# Side-chain substitutions in a minibinder against ATP synthase subunit delta

Target, from bacterial ATP synthase subunit delta: MLSKGGDPLRDFTISRRYAKALLFLGQEDGNYLRYGKELEAFRSLLQKETQVKEILASPIYESTSRTKLLNLILEKTDFSPTTKSFLQLLQSKGRLGYLEGICLYYQQLTDELSNVTRAVVTSANKLSEDIIHRIQEALKQVVKKEVLVTVKEDPAIIGGIVAQVGDLLLDGSLQTQLKRLKESLRRGEGI

Starting minibinder, 65 residues: MSELDLEEMSAAEKAELDRLLDEAERAEDEEGGEEGVMRTLAMIVRFIVRFNRRLRRRRRRRRRQ

Modelled complex:
Amino acid sequence: MLSKGGDPLRDFTISRRYAKALLFLGQEDGNYLRYGKELEAFRSLLQKETQVKEILASPIYESTSRTKLLNLILEKTDFSPTTKSFLQLLQSKGRLGYLEGICLYYQQLTDELSNVTRAVVTSANKLSEDIIHRIQEALKQVVKKEVLVTVKEDPAIIGGIVAQVGDLLLDGSLQTQLKRLKESLRRGEGI
Amino acid sequence: MSELDLEEMSAAEKAELDRLLDEAERAEDEEGGEEGVMRTLAMIVRFIVRFNRRLRRRRRRRRRQ
């Protein structure tokens, strides 16, 4: 990523491979949710500390210096030995530049294992908590999974609410969307 | 604390790590063998965990003497 020319398919493949390796370890010891939280915490730390991110990811700096910096940072964390060692492996391979992709793919994998679905709800106006809860409950009934809702405001949307969960697109008023979901559930259950 | 202190590795430990890293590098450059790459990376992480744990034990014992 940094000094290497990027092949997007290779970059995704590398991120997937490291994410799967960490998931394998986390499934083996039952800590896969913890490892995901710790990995996200490290990503968030680097987003806030851009100079640290540049030093750790840049080939301009010596490998020994980058390793020492990483170890100093990890010493201040309560991360598991597995997460710390995983990050050390990434550093030793010059792969900390893939951290964003690794975090994203790891989250997708752990969402699947935890039977969680993520939904994006876009509205022209701010949604009340009541409306968000109604959408969440309706989606849970349709997908039979826990639903995590992210709300976005987009004034360019003409009237109403747009919700997307995978291939499912809900457009219109909450009551119309609830009627569509109720009808889908009735048909699916053979009532 | 040093989580990965390569200067404290024995020659045998360094050789094992180098072999595993080379194995992972080859597997990552080839199409196919996705499960093998995943397992090799997991093995390297386990190696680093074990080494760091042993290093901490060695350091504690020296201090208690």

The site is largely helical. One side includes target Arg16, Arg17, Tyr18, Lys20, Ala21, Phe24 and Leu25, and the other runs from target Pro81 to Lys93. The binder lays its second helix against both, while its first helix reaches target Lys93.

Every structure and binding outcome here is computed, not measured. Each trial makes substitutions in the parent, meaning the best design so far, and is judged against it.

## Trial 1

E30Q with I48E: keep or toss, as far as binding goes?

Prediction: Toss; modelled binding worsens. In the parent's second helix, Ile48 rests against target Ser85 and Leu89, whereas Glu48 only grazes Ser85. Binder Arg46 also loses contact with target Leu25, and binder Asn52 its hydrogen bond to target Gln88. Gln30, in a binder loop, gains just a faint contact with target Arg17. The spread of losses along the helix may explain the decline, though neither substitution is tested alone.

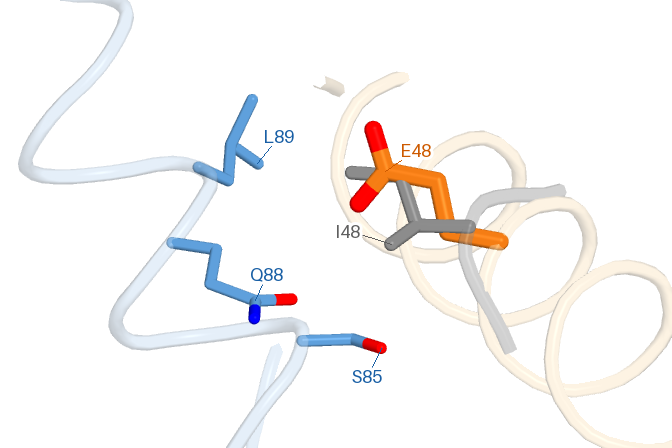
I48E beside target Ser85, Gln88 and Leu89, with the old side chain gray, the new one orange and target residues blue. Dashes in these pictures mark polar contacts in a single prediction; the text counts only contacts that most of the models share.

## Trial 2

Imagine a binder that differs from the parent only by E3Q and L41T. How would its affinity compare?

Prediction: Lower expected affinity. Binder Leu41, in the second helix, lies against target Arg17, Tyr18 and Ala21, while Glu3, in the binder's N-terminal loop, merely brushes target Asn71 and Gln88. The variant cannot be placed reliably, so its contacts are unknown. Threonine, shorter and more polar, plausibly fails to fill the space leucine occupies.

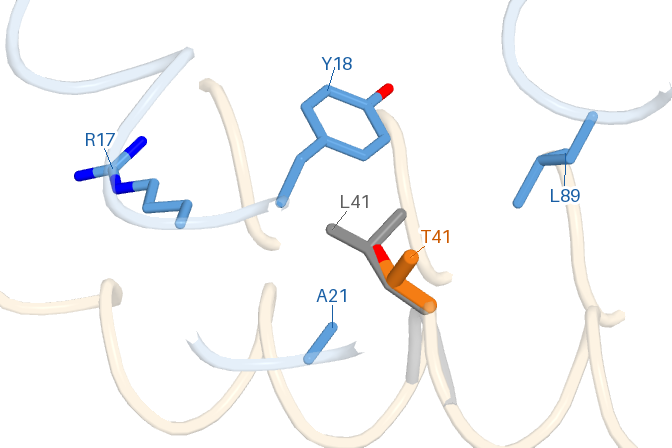
L41T with target Arg17, Tyr18, Ala21 and Leu89.

## Trial 3

Is the pair E3L and N52Y affinity-enhancing, affinity-reducing or affinity-neutral?

Prediction: Affinity-reducing in the model. Binder Glu3 is peripheral, but Asn52, in the second helix, hydrogen-bonds to target Gln88. A bulky tyrosine may be unable to stand in for that small amide. With no dependable bound structure for the variant, this remains a guess.

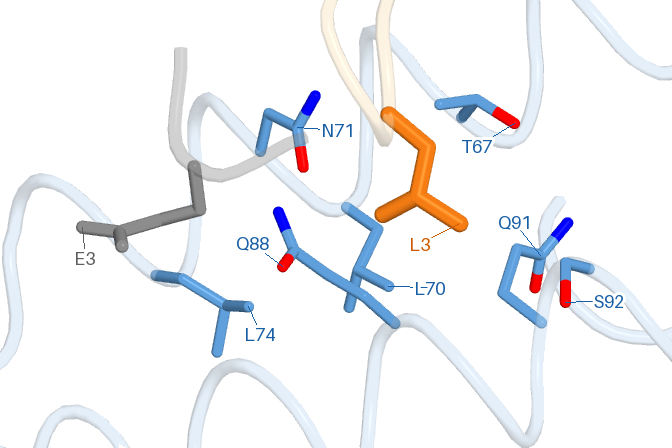
E3L, with the variant laid onto the parent's pose, near target residues including Asn71, Leu74 and Gln88.

## Trial 4

Do E34D and M38F affect how the binder binds the target?

Prediction: They seem to; computed binding improves. Both lie in the binder's second helix. Asp34 retains glutamate's salt bridges to target Arg16 and Arg17 and adds Lys20. Phe38 covers target Lys20, Ala21 and Phe24 as methionine does, and binder Arg39 now leans on Phe24 too. The shorter acid may sit better in this basic patch, and a rigid ring may suit the neighbouring aromatic surface, but the credit cannot be divided. Both substitutions enter the parent.

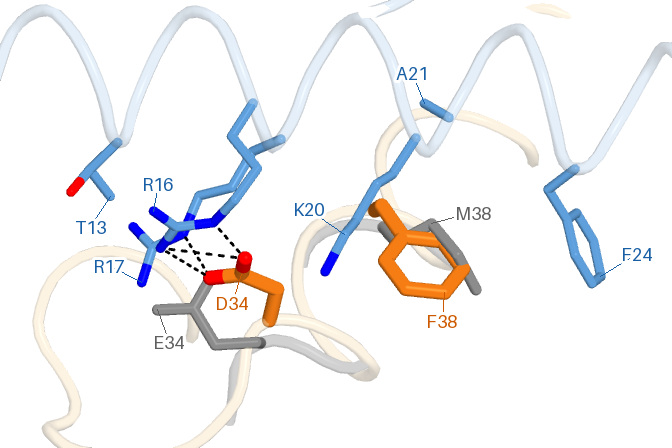
M38F and E34D with target Arg16, Arg17, Lys20, Ala21 and Phe24.

## Trial 5

R46V with I48M: keep or toss?

Prediction: Toss; binding is expected to weaken. Binder Arg46 stretches from the second helix across target Leu25 to form a salt bridge with target Glu28. Valine has neither the charge nor the reach, and scarcely meets Leu25. Binder Met48 preserves the contacts with target Ser85 and Leu89 and adds Gln88, so losing arginine is the likelier cause.

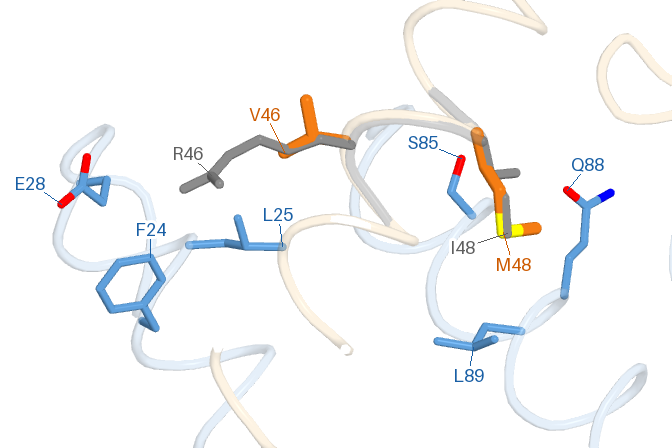
I48M and R46V with target Leu25, Glu28, Ser85, Gln88 and Leu89.

## Trial 6

Suppose the parent changes only by E8L and L41Y. What happens to its affinity?

Prediction: Modelled affinity rises. Binder Tyr41 keeps leucine's contacts with target Arg17, Tyr18 and Ala21 and adds a hydrogen bond to target Arg95. Binder loop position 8 makes no lasting contact in either form. That points to tyrosine, whose broad ring and polar tip may fit this mixed surface better, although it is not tested alone. Both substitutions carry forward.

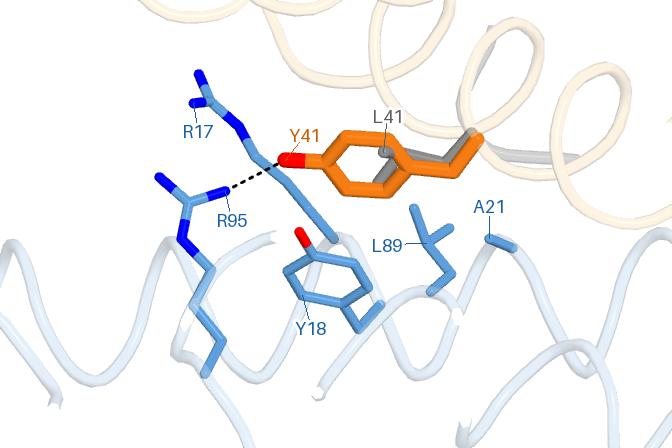
L41Y among target Arg17, Tyr18, Ala21, Leu89 and Arg95.

## Trial 7

How would you categorise V37A with I48D: affinity-enhancing, affinity-reducing or affinity-neutral?

Prediction: Affinity-neutral as computed, so the parent stays. In the binder's second helix, Ala37 meets target Arg17 as valine does. Binder Asp48 gives up target Leu89 but stays against Ser85 and hydrogen-bonds to it.

Elsewhere, binder Phe38 gains target Arg17 and binder Val45 gains target Thr82, while binder Asp34, Tyr41 and Ile44 lose their respective links to target Lys20, Arg95 and Leu89. Gains may offset losses. The bond to Ser85 could be why aspartate is tolerated where the glutamate variant falls behind.

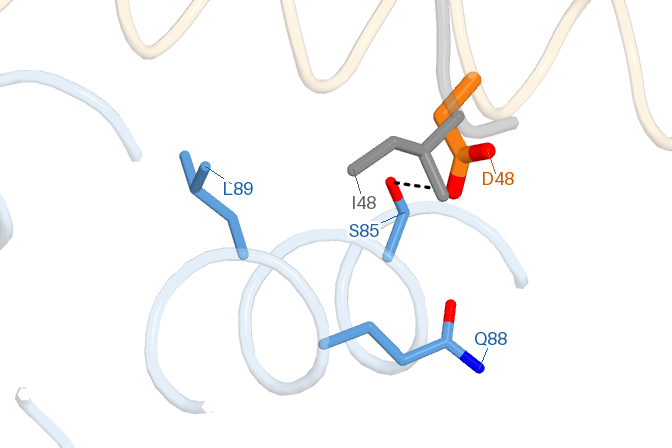
I48D beside target Ser85, Gln88 and Leu89.

## Trial 8

Does combining F38M, Y41G and I48L affect binding?

Prediction: It seems to; modelled binding weakens greatly. No trustworthy bound arrangement emerges. The binder gives up the Phe38 ring beside target Phe24 and the entire Tyr41 side chain beside target Arg17, Tyr18 and Ala21. Glycine probably leaves a cavity and destabilises the helix. Leucine at binder position 48, which faces target Ser85 and Leu89 in the parent, is chemically a milder change.

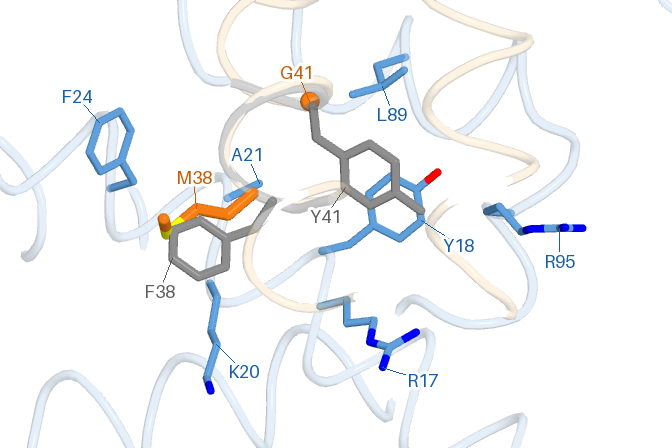
F38M and Y41G with target residues including Arg17, Tyr18, Ala21, Phe24 and Arg95.

## Trial 9

E7S, I48F and N52Q together: keep or toss?

Prediction: Keep; computed binding improves. Binder Phe48 spans target Gln88 as well as Ser85 and Leu89. Binder Gln52 trades asparagine's hydrogen bond to target Gln88 for bonds to Ser85 and the backbone of Pro81, and also rests against that proline. The wider ring and longer amide plausibly cover this side of the site more fully.

Binder loop position 7 still has no stable partner. Nearby, however, binder Leu4 gains a backbone hydrogen bond to target Asn71 and contact with Lys84, and binder Leu6 meets target Thr67. The improvement comes despite binder Tyr41 losing its bond to target Arg95. All three substitutions join the parent, their separate shares unknown.

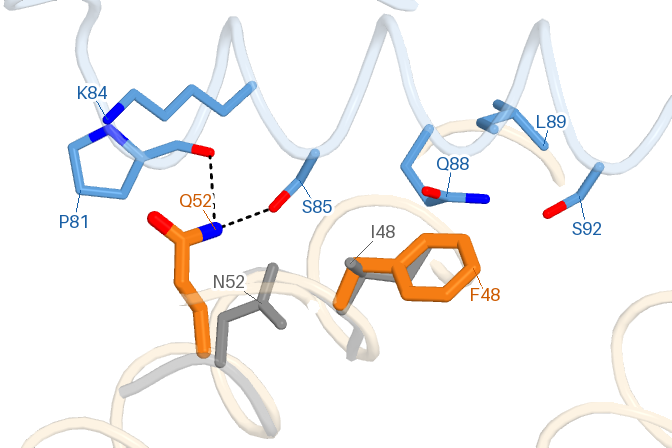
I48F and N52Q with target Pro81, Lys84, Ser85, Gln88 and Leu89.

## Trial 10

Picture the parent with only S2A and L6E changed. How would its affinity compare?

Prediction: Lower expected affinity. In the binder's N-terminal loop, Ser2 touches target Asn71 and forms a backbone hydrogen bond to target Glu75, while Leu6 lies on target Thr67. Neither replacement holds a steady contact. Binder Leu4 shifts from target Lys84 to Gln88, and binder Val49 and Gln52 lose some contact around target Ser85 and Pro81. A loosened loop may be responsible, and the return of binder Tyr41's bond to target Arg95 does not compensate.

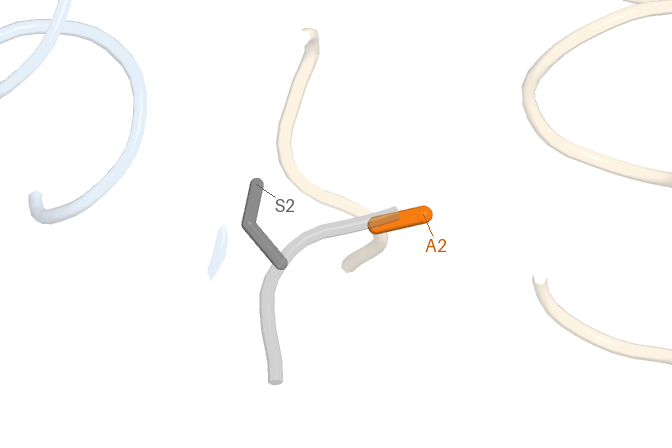
S2A, with the parent laid onto the new pose and no target residue near enough to draw.

## Trial 11

Does F38L with F48W count as affinity-enhancing, affinity-reducing or affinity-neutral?

Prediction: Strongly affinity-reducing in the model. Binder Leu38 retains target Lys20 and Phe24 but misses Ala21, and binder Arg39 leaves Phe24. Binder Trp48 keeps only target Ser85, losing Gln88 and Leu89. Leucine may fill its space poorly while tryptophan may be too bulky to settle. A new hydrogen bond from binder Tyr41 to target Tyr18 does not rescue the pair.

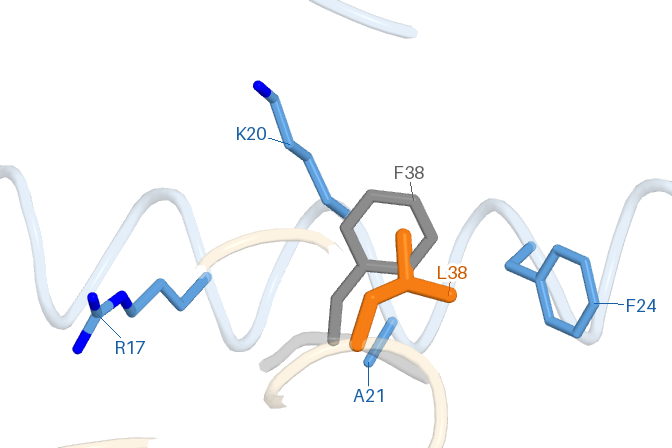
F38L beside target Arg17, Lys20, Ala21 and Phe24.

## Trial 12

Do V45K and R46V make a difference to binding?

Prediction: They appear to; computed binding is far weaker. Binder Val45 sits at the centre of the interface, against target Leu25, Ser85, Phe86 and Leu89. Lysine would bring a charge into this mostly nonpolar space, while R46V removes the binder's salt bridge to target Glu28. Both explanations are inferred from the parent, since the variant has no reliable placement.

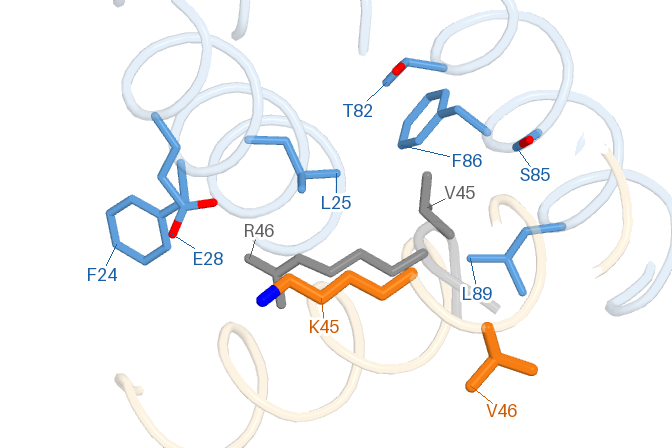
V45K and R46V with target residues including Leu25, Glu28, Ser85, Phe86 and Leu89.

## Trial 13

M1A with F38Y: keep or toss?

Prediction: Either; modelled binding is essentially unaffected, and the parent is retained. Binder Tyr38 covers target Lys20, Ala21 and Phe24 just as phenylalanine does, suggesting that the ring matters and the hydroxyl adds little. At the binder's N-terminus, Ala1 turns a glancing contact with target Glu75 into a backbone hydrogen bond, without evident benefit.

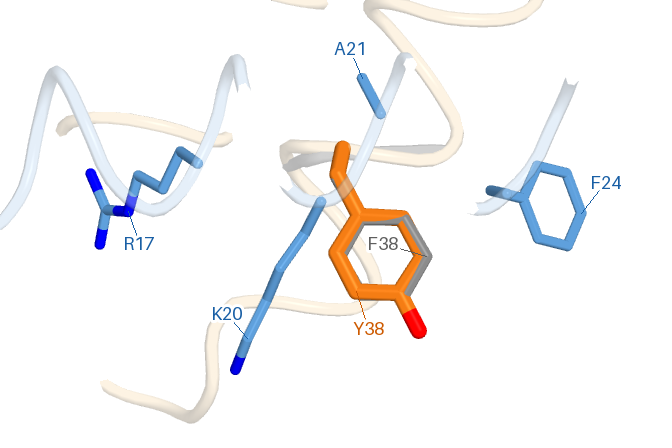
F38Y beside target Arg17, Lys20, Ala21 and Phe24.

## Trial 14

Imagine the parent carrying L6T, F38L and I44F. How would its affinity compare?

Prediction: Much lower expected affinity. In the parent, Leu6 meets target Thr67, Phe38 covers target Lys20, Ala21 and Phe24, and the second helix's Ile44 touches target Leu89. The variant's bound position is too uncertain to show contacts. F38L again accompanies a large decline, which makes it a suspect, but crowding at binder position 44 or a looser loop could contribute.

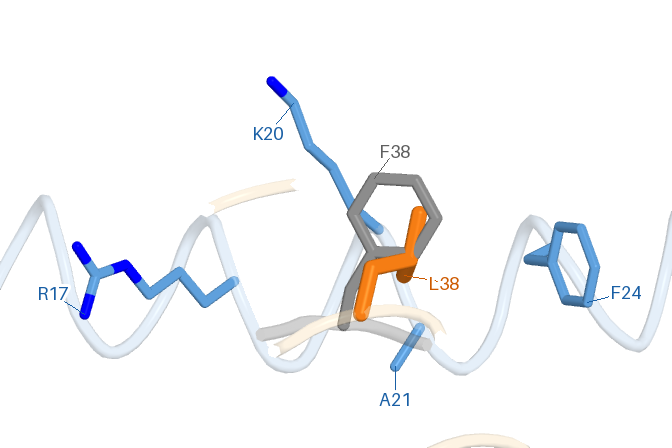
F38L with target Arg17, Lys20, Ala21 and Phe24.

## Trial 15

Which category fits E3R with V49Q: affinity-enhancing, affinity-reducing or affinity-neutral?

Prediction: Sharply affinity-reducing as computed. Binder position 3 skims target Glu75 before and after. In the binder's second helix, Gln49 keeps the backbone hydrogen bond to target Ser85 but exchanges valine's packing against Pro81 for a hydrogen bond to Thr82. Binder Gln52 loses its packing against Pro81 and its bond to Ser85, and binder Leu4 leaves target Lys84. A longer, polar side chain at 49 probably unsettles this corner.

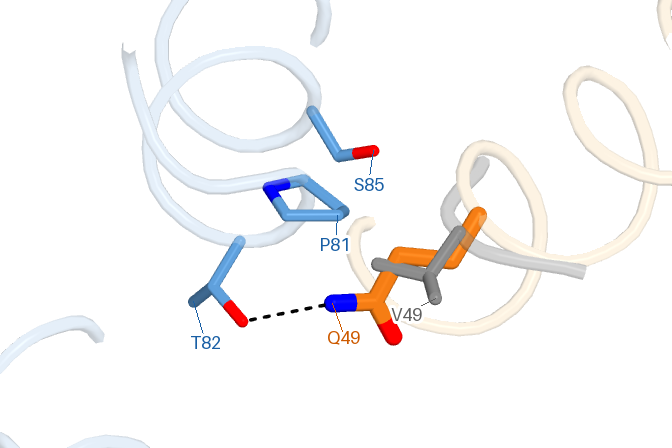
V49Q beside target Pro81, Thr82 and Ser85.

## Trial 16

Do E25D and V49I affect how the binder binds?

Prediction: They do not appear to; modelled binding is about the same, and the parent stays. Binder Ile49 rests on target Thr82 instead of Pro81 and preserves the backbone bond to Ser85, suggesting that a similar branched hydrophobic residue is acceptable. In the binder's first helix, Asp25 turns a marginal contact with target Lys93 into a salt bridge, with no clear net gain.

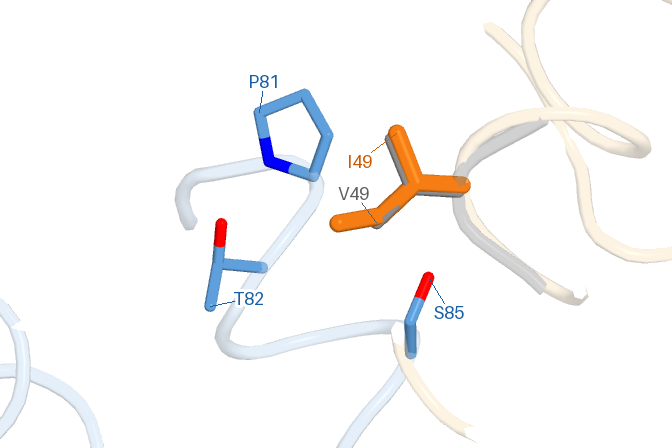
V49I beside target Pro81, Thr82 and Ser85.

## The resulting design and what the target favours

The best design comes from trial 9. It carries E7S, E8L, E34D, M38F, L41Y, I48F and N52Q, and is predicted to bind far better than the start.

Final sequence: MSELDLSLMSAAEKAELDRLLDEAERAEDEEGGDEGVFRTYAMIVRFFVRFQRRLRRRRRRRRRQ

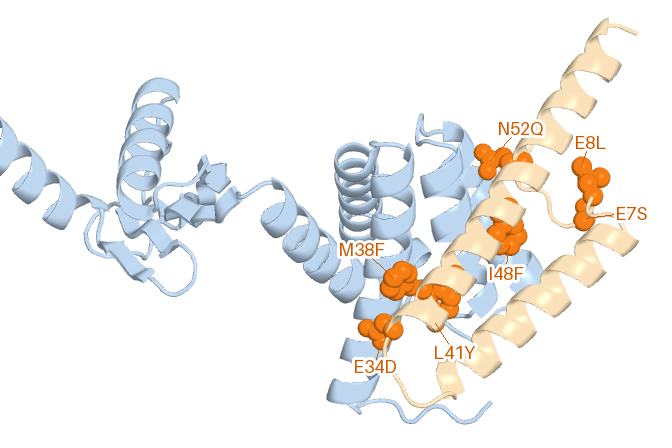
The whole final complex, with the target pale blue, the binder pale orange and side chains that differ from the start as orange spheres.

The predictions favour a binder whose second helix presents a nonpolar centre with polar residues around it. On the binder, that means phenylalanine or tyrosine at 38, tyrosine at 41, valine at 45, phenylalanine at 48, and valine or isoleucine at 49. Around them, binder Asp34 pairs with target Arg16, Arg17 and Lys20, binder Arg46 with target Glu28, and binder Gln52 with target Pro81 and Ser85. Ser2 and Leu6 in the binder's loop also appear worth preserving.

The predictions disfavour variants with leucine at binder position 38, small residues at 41, lysine at 45, valine at 46, glutamate or tryptophan at 48, glutamine at 49 or tyrosine at 52. Because substitutions come in groups, each preference is an inference. Overall, the models favour preserving close packing along the helix over adding an isolated hydrogen bond or salt bridge.